Researcher: The starting design is an antibody Fv against a muconolactone isomerase domain-containing protein from Candidatus Jettenia.

Target: MRFLVTAKAFDTITREDEVLRVRQVFGEKVRQICTSGNMIEGGVFVDARGCFFLLDVDTATKLYELLSPLHDFCKIEIHPIDTFEFLEKLFKKLAPK

Starting design: VH: EVQLVQSGPELKKPGASVKVSCKASGYTFTDNVINWVRQAPGQGLEWMGWINPEKGKTTYADDFKGRFVFSLDTSVSTAYLQISSLKAEDTAVYYCERESKTSNWGQGTLVTVSS VL: DIQVTQSPSSLSASVGDRVTITCITSTDIGFQLNWYQQKPGKVPKLLISGAINLQPGVPSRFSGSGSGTDFTLTISSLQPEDVATYYCLQNFLPRSTFGQGTKVEIK

A model of the two together, with the target as the first chain:
């Protein structure tokens, strides 16, 4: 099952020591996601402190494990997604006979 | 106590193949990436790539695409490095490493390729 | 691929000296750099993860600093047991690169 995940660091993280810690944790987690085999693609936002990930994950438990502890530092959005091919197949399936 | 136990030394001729094993214990084998690292005699460490035991995904460093193949047998918690068409410059110690916060290394496997 | 230039390639110092080893990367890698120690005839051992985090059981004379492209391993007071080759490893994103190594000797 595929998800678009966005993770943006909270705007309230402004103290130098906290910013450095968040960058450290964030960098470590990005590598873990990249090496997990669950990442289809990922990137950075140019207008915010954060990343997006296209993930292929089978369970909510695995999705939580991949993203933890980013929840403490980032606003996380998770959108289930599929392709335009799925939409085409769905319209064919639902078409009148 | 995490342990990575590698297979013993190998002496091979050019053109042969070798398969180095790395048996993991003391943790859930599918939880961590296994890196492969080469060290030629008297030389530095070279990262060869990794394999993820959860889904079998691999990544190879550019110099190690081709003759070097990572594989697994998850039933015995073992990672493998296979080297085909061996060359004299493949003579090295080959390490497996569990990528984790603590980093655990196998003892290394000396592969010697000579005519 | 991200290039890593480690310097010096070797150094010789007296017991008690401050020793500094540097790694410079071709691109900003944040804090994604580890330091390893390999004593003669031994397997590599992780000293510092995430550029600055000292591993449990590693003596406090070892420290790491830097972020972005410039990274330093410091031994504040060199001891005889610190004779080894030291390597940095960048592990930004899915690929990794070792530095060339720095051989540290006494005298």
């Amino acid at each position: 099952m595929r998800f678009l995940v966005t993770a943006k660091a909270f705007d309230t993280i402004t103290r130098e020591d906290e910013v450095l810690r968040v960058r450290q944790v964030f960098g470590e987690k990005v590598r873990q996601i990249c090496t997990s085999g669950n990442m289809i693609e990922g990137g950075v936002f140019v207008d915010a402190r954060g990343c997006f990930f296209l993930l292929d994950v089978d369970t909510a438990t695995k999705l939580y494990e991949l993203l933890s502890p980013l929840h403490d530092f980032c606003k996380i959005e998770i959108h289930p997604i599929d392709t335009f091919e799925f939409l085409e197949k769905l319209f064919k399936k639902l078409a009148p006979k | 106590e995490v342990q990575l136990v590698q297979s013993g030394p190998e002496l091979k001729k050019p053109g042969a193949s070798v398969k180095v094993s790395c048996k993991a214990s003391g943790y859930t084998f599918t939880d961590n990436v296994i890196n492969w690292v080469r060290q030629a005699p008297g030389q530095g460490l070279e990262w060869m790539g990794w394999i993820n035991p959860e889904k079998g995904k691999t990544t190879y460093a550019d110099d190690f695409k081709g003759r070097f193949v990572f594989s697994l047998d998850t039933s015995v918690s073992t990672a493998y490095l296979q080297i085909s068409s061996l060359k004299a410059e493949d003579t090295a110690v080959y390490y497996c490493e569990r990528e984790s916060k603590t980093s655990n290394w196998g003892q290394g496997t000396l592969v010697t390729v000579s005519s | 691929d991200i290039q890593v230039t480690q310097s010096p390639s070797s150094l010789s110092a007296s017991v008690g000296d401050r020793v500094t080893i540097t790694c410079i990367t071709s691109t900003d890698i944040g804090f994604q750099l580890n330091w390893y120690q390999q004593k003669p005839g031994k397997v590599p051992k992780l000293l510092i993860s995430g550029a600055i985090n000292l591993q449990p059981g590693v003596p406090s004379r070892f420290s790491g600093s830097g972020s972005g492209t410039d990274f330093t391993l410091t031994i504040s007071s060199l001891q005889p047991e610190d004779v080894a080759t030291y390597y940095c490893l960048q592990n930004f994103l899915p690929r990794s690169t070792f530095g060339q190594g720095t051989k540290v000797e006494i005298k």

How does it sit?

Modeller: These structures and binding effects are model predictions, so experiments might show otherwise. Numbering is sequential along each chain; binder residues are marked heavy or light, and unmarked ones are the target's.

The Fv lies along a target helix. In CDR-L1, light F31 rests on L20, R23 and Q24, and light Q32 hydrogen-bonds to the G27 and E28 backbone. CDR-L3 surrounds R31 with hydrogen bonds, mostly from its backbone, while heavy E99 in CDR-H3 forms a salt bridge to it. Heavy V33 and heavy W50 cover T35, and heavy E54 pairs with K62.

Researcher: What does heavy V33→N/K57→W do?

Modeller: It is predicted to be severely damaging. Heavy V33 in CDR-H1 packs against T35, and heavy K57 in CDR-H2 only grazes C34 and M39. The mutant cannot be placed reliably, so either lost nonpolar packing or tryptophan's bulk could be responsible.

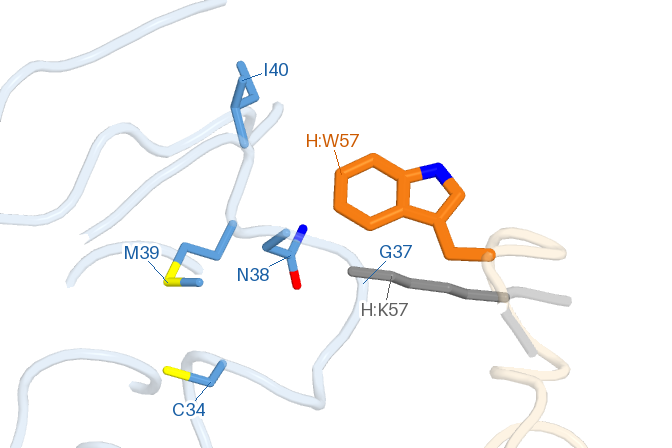
Heavy K57→W near target C34, G37 and M39, with the old side chain gray, the new one orange and target residues blue. These views use one predicted model apiece and draw its polar contacts as dashes; the text counts only contacts that most of the models share.

Researcher: And heavy K55→R with light R95→H?

Modeller: Expect a weaker binder. Heavy position 55 in CDR-H2 stays marginal, near G37 and D56. In CDR-L3, light H95 lacks the backbone hydrogen bond that light R95 makes to R31, which may be the cost.

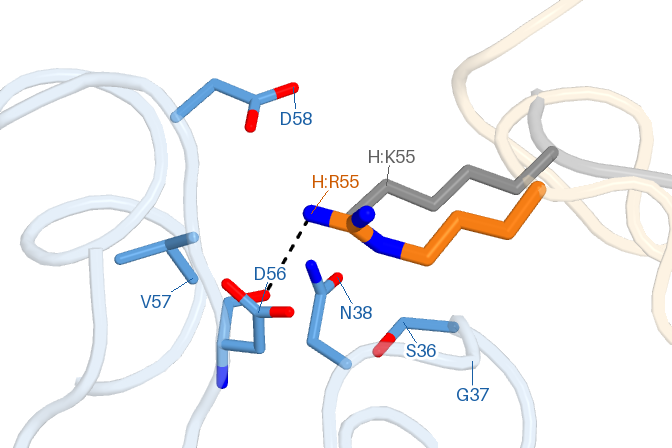
Heavy K55→R beside target G37, N38 and D56.

Researcher: What about light P94→I?

Modeller: That is predicted to boost binding, and it becomes the working design. The CDR-L3 proline only skims R31, C34 and T35. Isoleucine packs against C34 and makes a backbone hydrogen bond to R31, plausibly because removing proline's ring frees the loop to adjust. Heavy K57 also gains a bond to the M39 backbone.

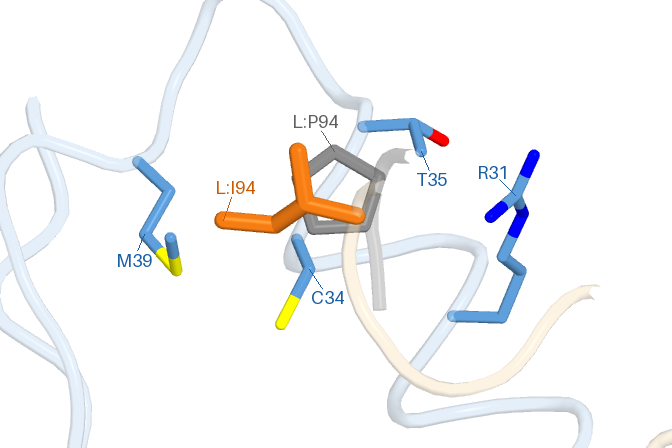
Light P94→I with target R31, C34 and T35.

Researcher: How does light F31→N/N91→D fare?

Modeller: It is expected to be a much weaker binder. Light N31 keeps Q24 but no longer reaches L20 or R23, probably being too small and polar to replace the ring. In CDR-L3, light D91 contacts R31 just as asparagine does, adding no salt bridge. Heavy K55 and light I52 also lose contacts.

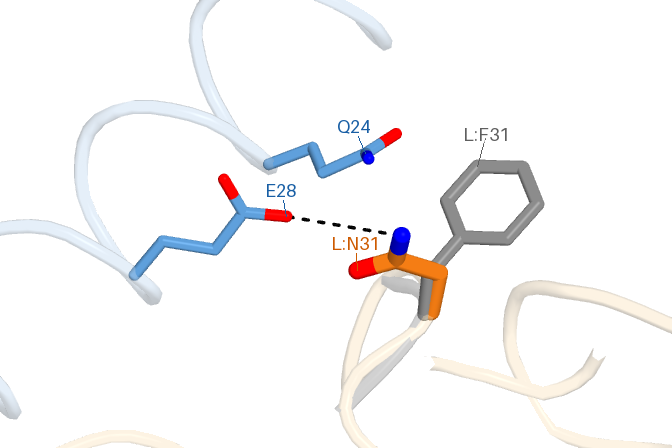
Light F31→N near target Q24 and E28, with the old binder laid onto the new pose.

Researcher: And light L93→F/R95→Y?

Modeller: The pair is predicted to diminish binding. Both CDR-L3 positions keep their backbone bonds to R31, light F93 adds packing on V30, and light D28 gains a salt bridge to R23. The contacts do not explain the decline.

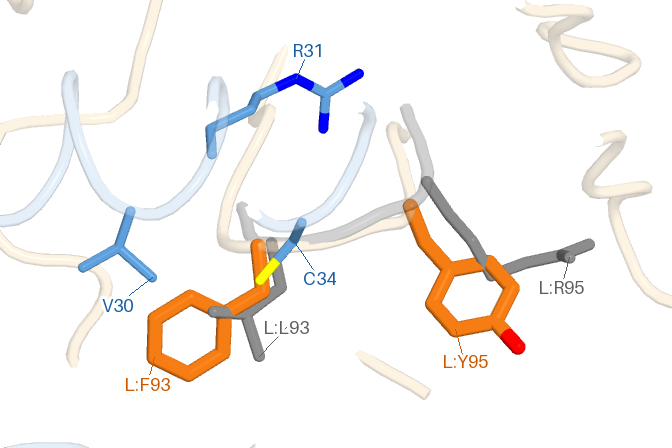
Light L93→F/R95→Y beside target V30, R31 and C34.

Researcher: What happens with light G30→F/N91→L?

Modeller: This mutant is predicted to be advantageous and takes over as the working design. The CDR-L1 glycine has no lasting contact, whereas phenylalanine lies against R23 and F26, whose long chain and ring suit an aromatic partner. Light L91 keeps the backbone bond to R31 but not the packing. Light D28 pairs with R23, and light I52 leaves Q24. The ring seems the likelier contributor, though the edits come together.

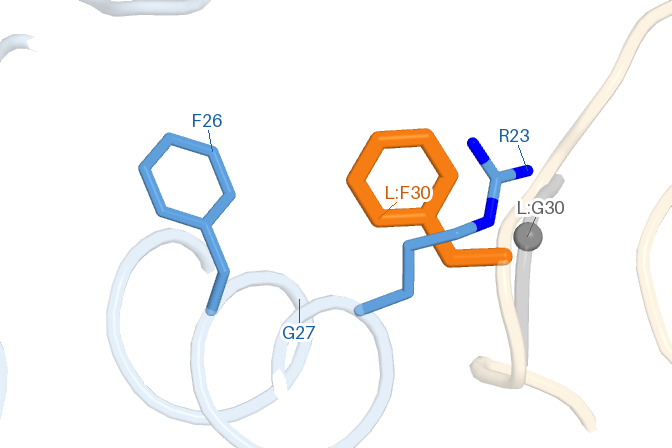
Light G30→F with target R23, F26 and G27.

Researcher: Heavy W50→L with light R95→K?

Modeller: They are predicted to be tolerated, leaving the working design as it is. Leucine gives up most of the CDR-H2 tryptophan's contact with T35, while light K95 keeps the backbone bond to R31. Heavy N52 gains a bond to the S36 backbone and heavy K57 loses its bond to M39, so the changes may offset.

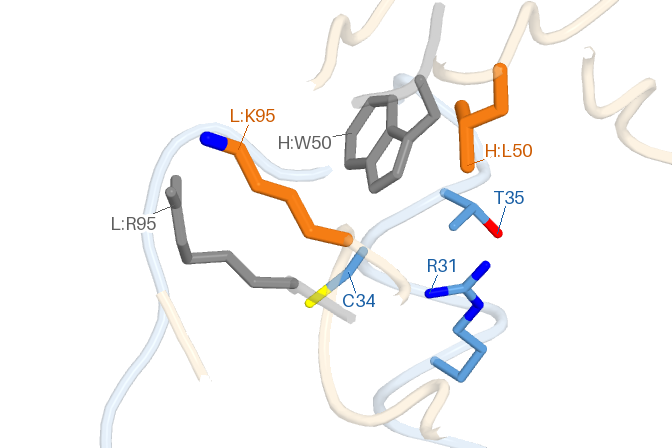
Heavy W50→L and light R95→K around target R31, C34 and T35.

Researcher: And heavy E54→Q with light I52→L?

Modeller: Predicted binding hardly moves, so neither is kept. In the working design, heavy E54 only brushes G37, N38 and K62; glutamine settles against G37, and heavy K55 bonds to that residue's backbone. In CDR-L2, light position 52 stays marginal at Q24. The acid appears dispensable here.

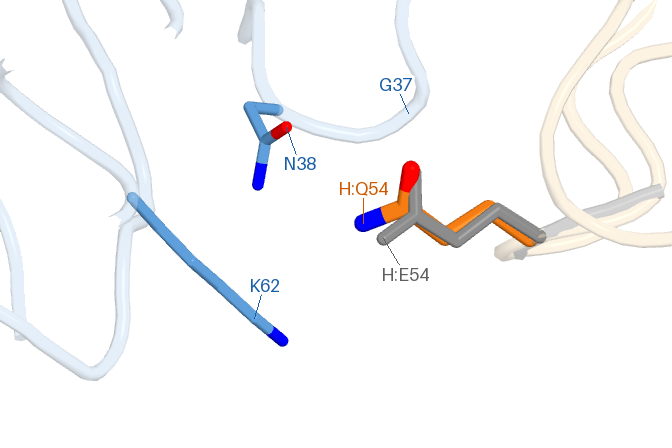
Heavy E54→Q near target G37, N38 and K62.

Researcher: What about heavy K57→L/light F92→W?

Modeller: That combination is predicted to be damaging. Leucine cannot replace lysine's hydrogen bond to the M39 backbone. In CDR-L3, light W92 packs on V30, where phenylalanine only grazes R31, but the salt bridge from light D28 to R23 disappears. The polar losses may outweigh this packing and the gains elsewhere.

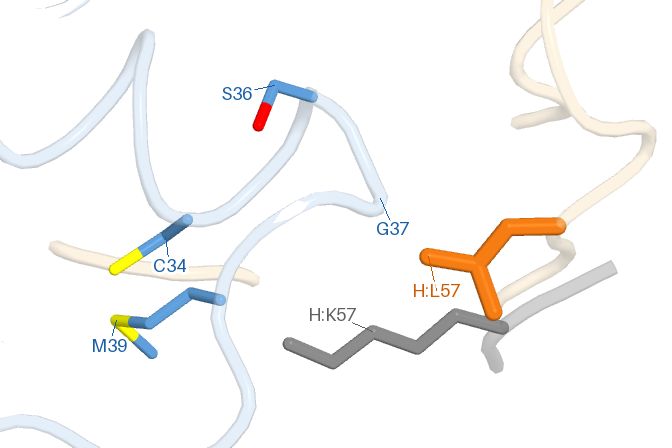
Heavy K57→L beside target C34, G37 and M39.

Researcher: How about light F30→Y/L93→N?

Modeller: It is expected to be a stronger binder and is the new working design. Light Y30 still covers R23 and F26, and light N93 keeps the backbone bond to R31. The differences lie elsewhere: light F92 now packs on F26, light L91 trades its bond to R31 for packing, and heavy N52 bonds to the S36 backbone. The loops may seat better, but neither edit can be credited alone.

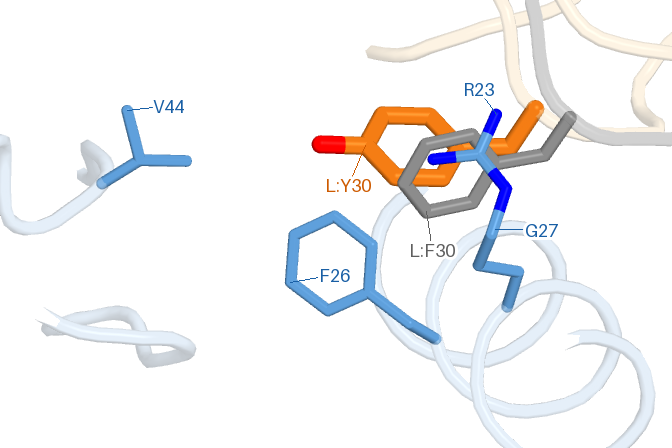
Light F30→Y with target R23, F26 and V44.

Researcher: And light Y30→G?

Modeller: This is predicted to diminish binding sharply. Glycine loses F26 and scarcely reaches R23, and light F92 comes away from F26 and V30. The tyrosine seems both to cover the helix and to support its aromatic neighbour.

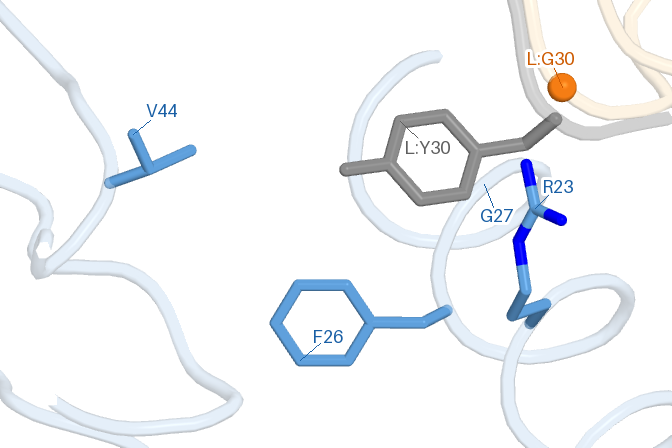
Light Y30→G beside target R23, F26 and G27.

Researcher: What does light F31→I/L91→P do?

Modeller: A much weaker binder is expected. Like asparagine earlier, light I31 keeps only Q24, losing L20 and R23, which suggests that hydrophobicity without the ring's reach is insufficient. Light P91 still contacts R31 but could distort CDR-L3. Light F92 loses F26, and light Q32 its bond to E28.

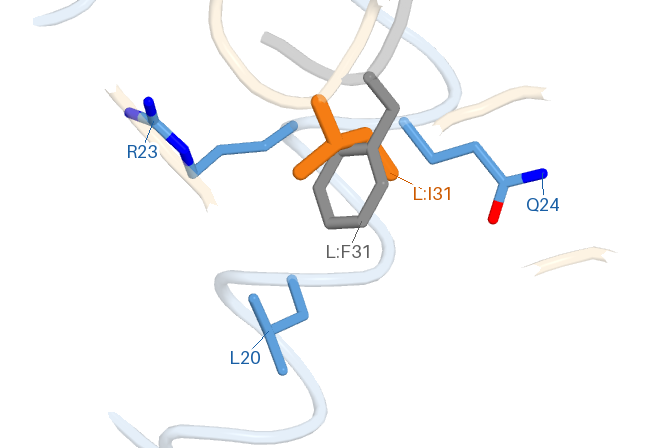
Light F31→I with target L20, R23 and Q24.

Researcher: And light Y30→I?

Modeller: It is predicted to be highly damaging. Isoleucine still packs on R23 and F26 and adds G27, but light F92 loses F26 and light Q32 its bond to the E28 backbone. A branched side chain apparently cannot organise the neighbours as the flat ring does.

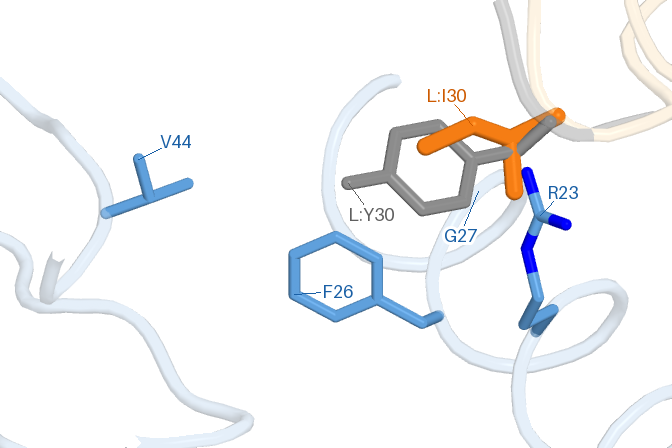
Light Y30→I against target R23, F26 and G27.

Researcher: What about light L91→F/I94→L?

Modeller: Both together are predicted to be tolerated, and the working design stands. Light F91 packs on R31 as leucine does. Light L94 loses the backbone bond to R31 but keeps C34 and reaches M39, perhaps an even exchange.

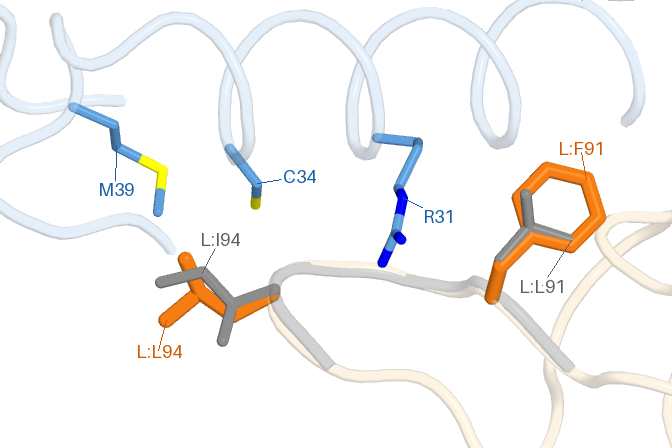
Light L91→F/I94→L around target R31, C34 and M39.

Researcher: And light F92→S?

Modeller: That is predicted to diminish binding. Phenylalanine covers F26 and V30, whereas serine only brushes R31, and light L91 loses its packing there. A small polar group probably leaves this nonpolar patch uncovered.

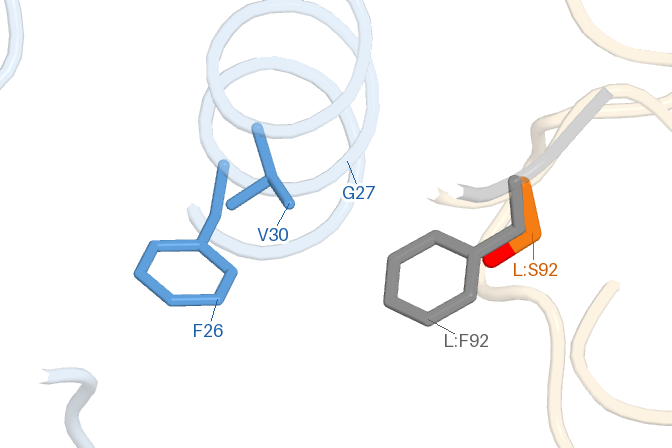
Light F92→S near target F26, G27 and V30.

Researcher: How does heavy E99→S with light Y30→I fare?

Modeller: It is expected to be a far weaker binder, with no dependable placement on the target. Serine cannot supply the salt bridge to R31. Light Y30→I is very costly alone but still yields a pose, so losing the acid likely adds to the harm.

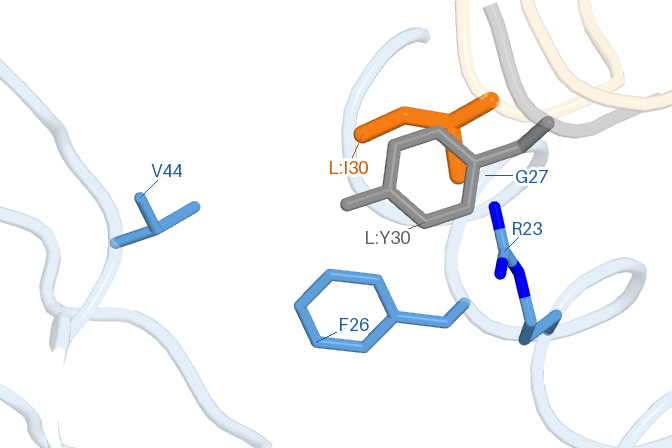
Light Y30→I with target R23, F26 and G27.

Researcher: And heavy W50→F/E99→P?

Modeller: Severe damage is predicted, again without a reliable pose. The edits shrink the ring on T35 and remove the charge facing R31. Since a mutant with leucine at heavy position 50 is tolerated, suspicion falls on the lost salt bridge or proline's rigid backbone.

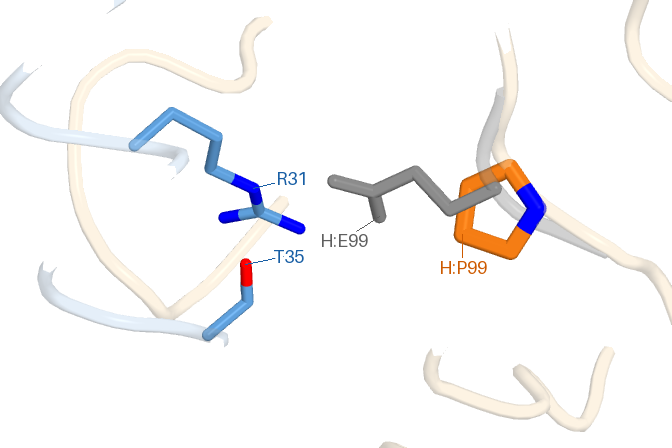
Heavy E99→P near target R31 and T35, with the mutant laid onto the earlier design's pose.

Researcher: What about light Y30→F/F92→Y?

Modeller: This is expected to be a weaker binder. Light F30 retains R23 and F26, while light Y92 keeps V30 but loses F26. In effect a hydroxyl moves between the rings, and either its loss or its arrival beside nonpolar residues could matter.

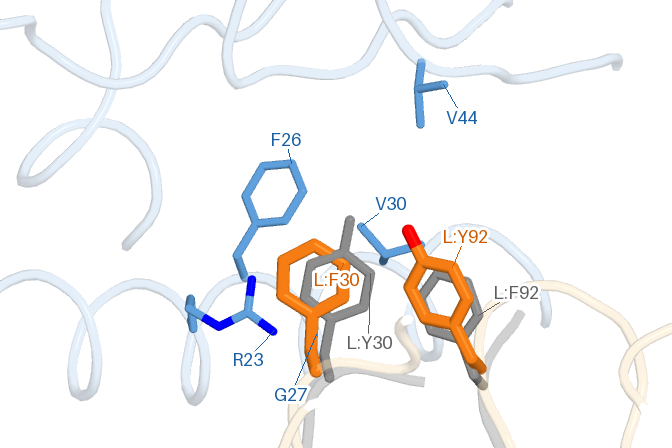
Light Y30→F/F92→Y around target R23, F26 and V30.

Researcher: Which design comes out best overall?

Modeller: The working design, with light G30→Y/N91→L/L93→N/P94→I and an unchanged heavy chain. It is predicted to bind far more strongly than the start, with a confidently modelled interface.

Final design: VH: EVQLVQSGPELKKPGASVKVSCKASGYTFTDNVINWVRQAPGQGLEWMGWINPEKGKTTYADDFKGRFVFSLDTSVSTAYLQISSLKAEDTAVYYCERESKTSNWGQGTLVTVSS VL: DIQVTQSPSSLSASVGDRVTITCITSTDIYFQLNWYQQKPGKVPKLLISGAINLQPGVPSRFSGSGSGTDFTLTISSLQPEDVATYYCLQLFNIRSTFGQGTKVEIK

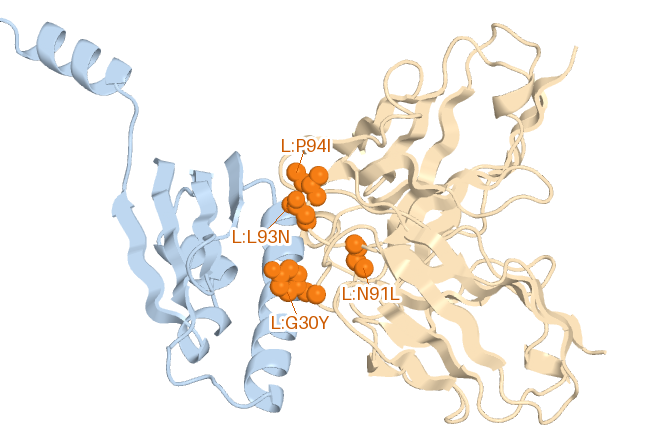
The whole final complex, with the target pale blue, the binder pale orange and side chains that differ from the start as orange spheres.

Researcher: So what does this target want from a binder?

Modeller: The predictions favor aromatic cover along its helix: tyrosine at light 30 over R23 and F26, phenylalanine at light 31 over L20, R23 and Q24, and phenylalanine at light 92 over F26 and V30. They favor enclosing R31 with the heavy E99 salt bridge and CDR-L3 hydrogen bonds, with isoleucine or leucine at light 94 against C34. Heavy 50 and 54 and light 52 look more forgiving, though only paired edits show this.

They argue against small or branched replacements for those rings, proline at light 94, and removing the acid at heavy 99. Added contacts do not guarantee better predicted binding, especially when neighbouring residues lose theirs.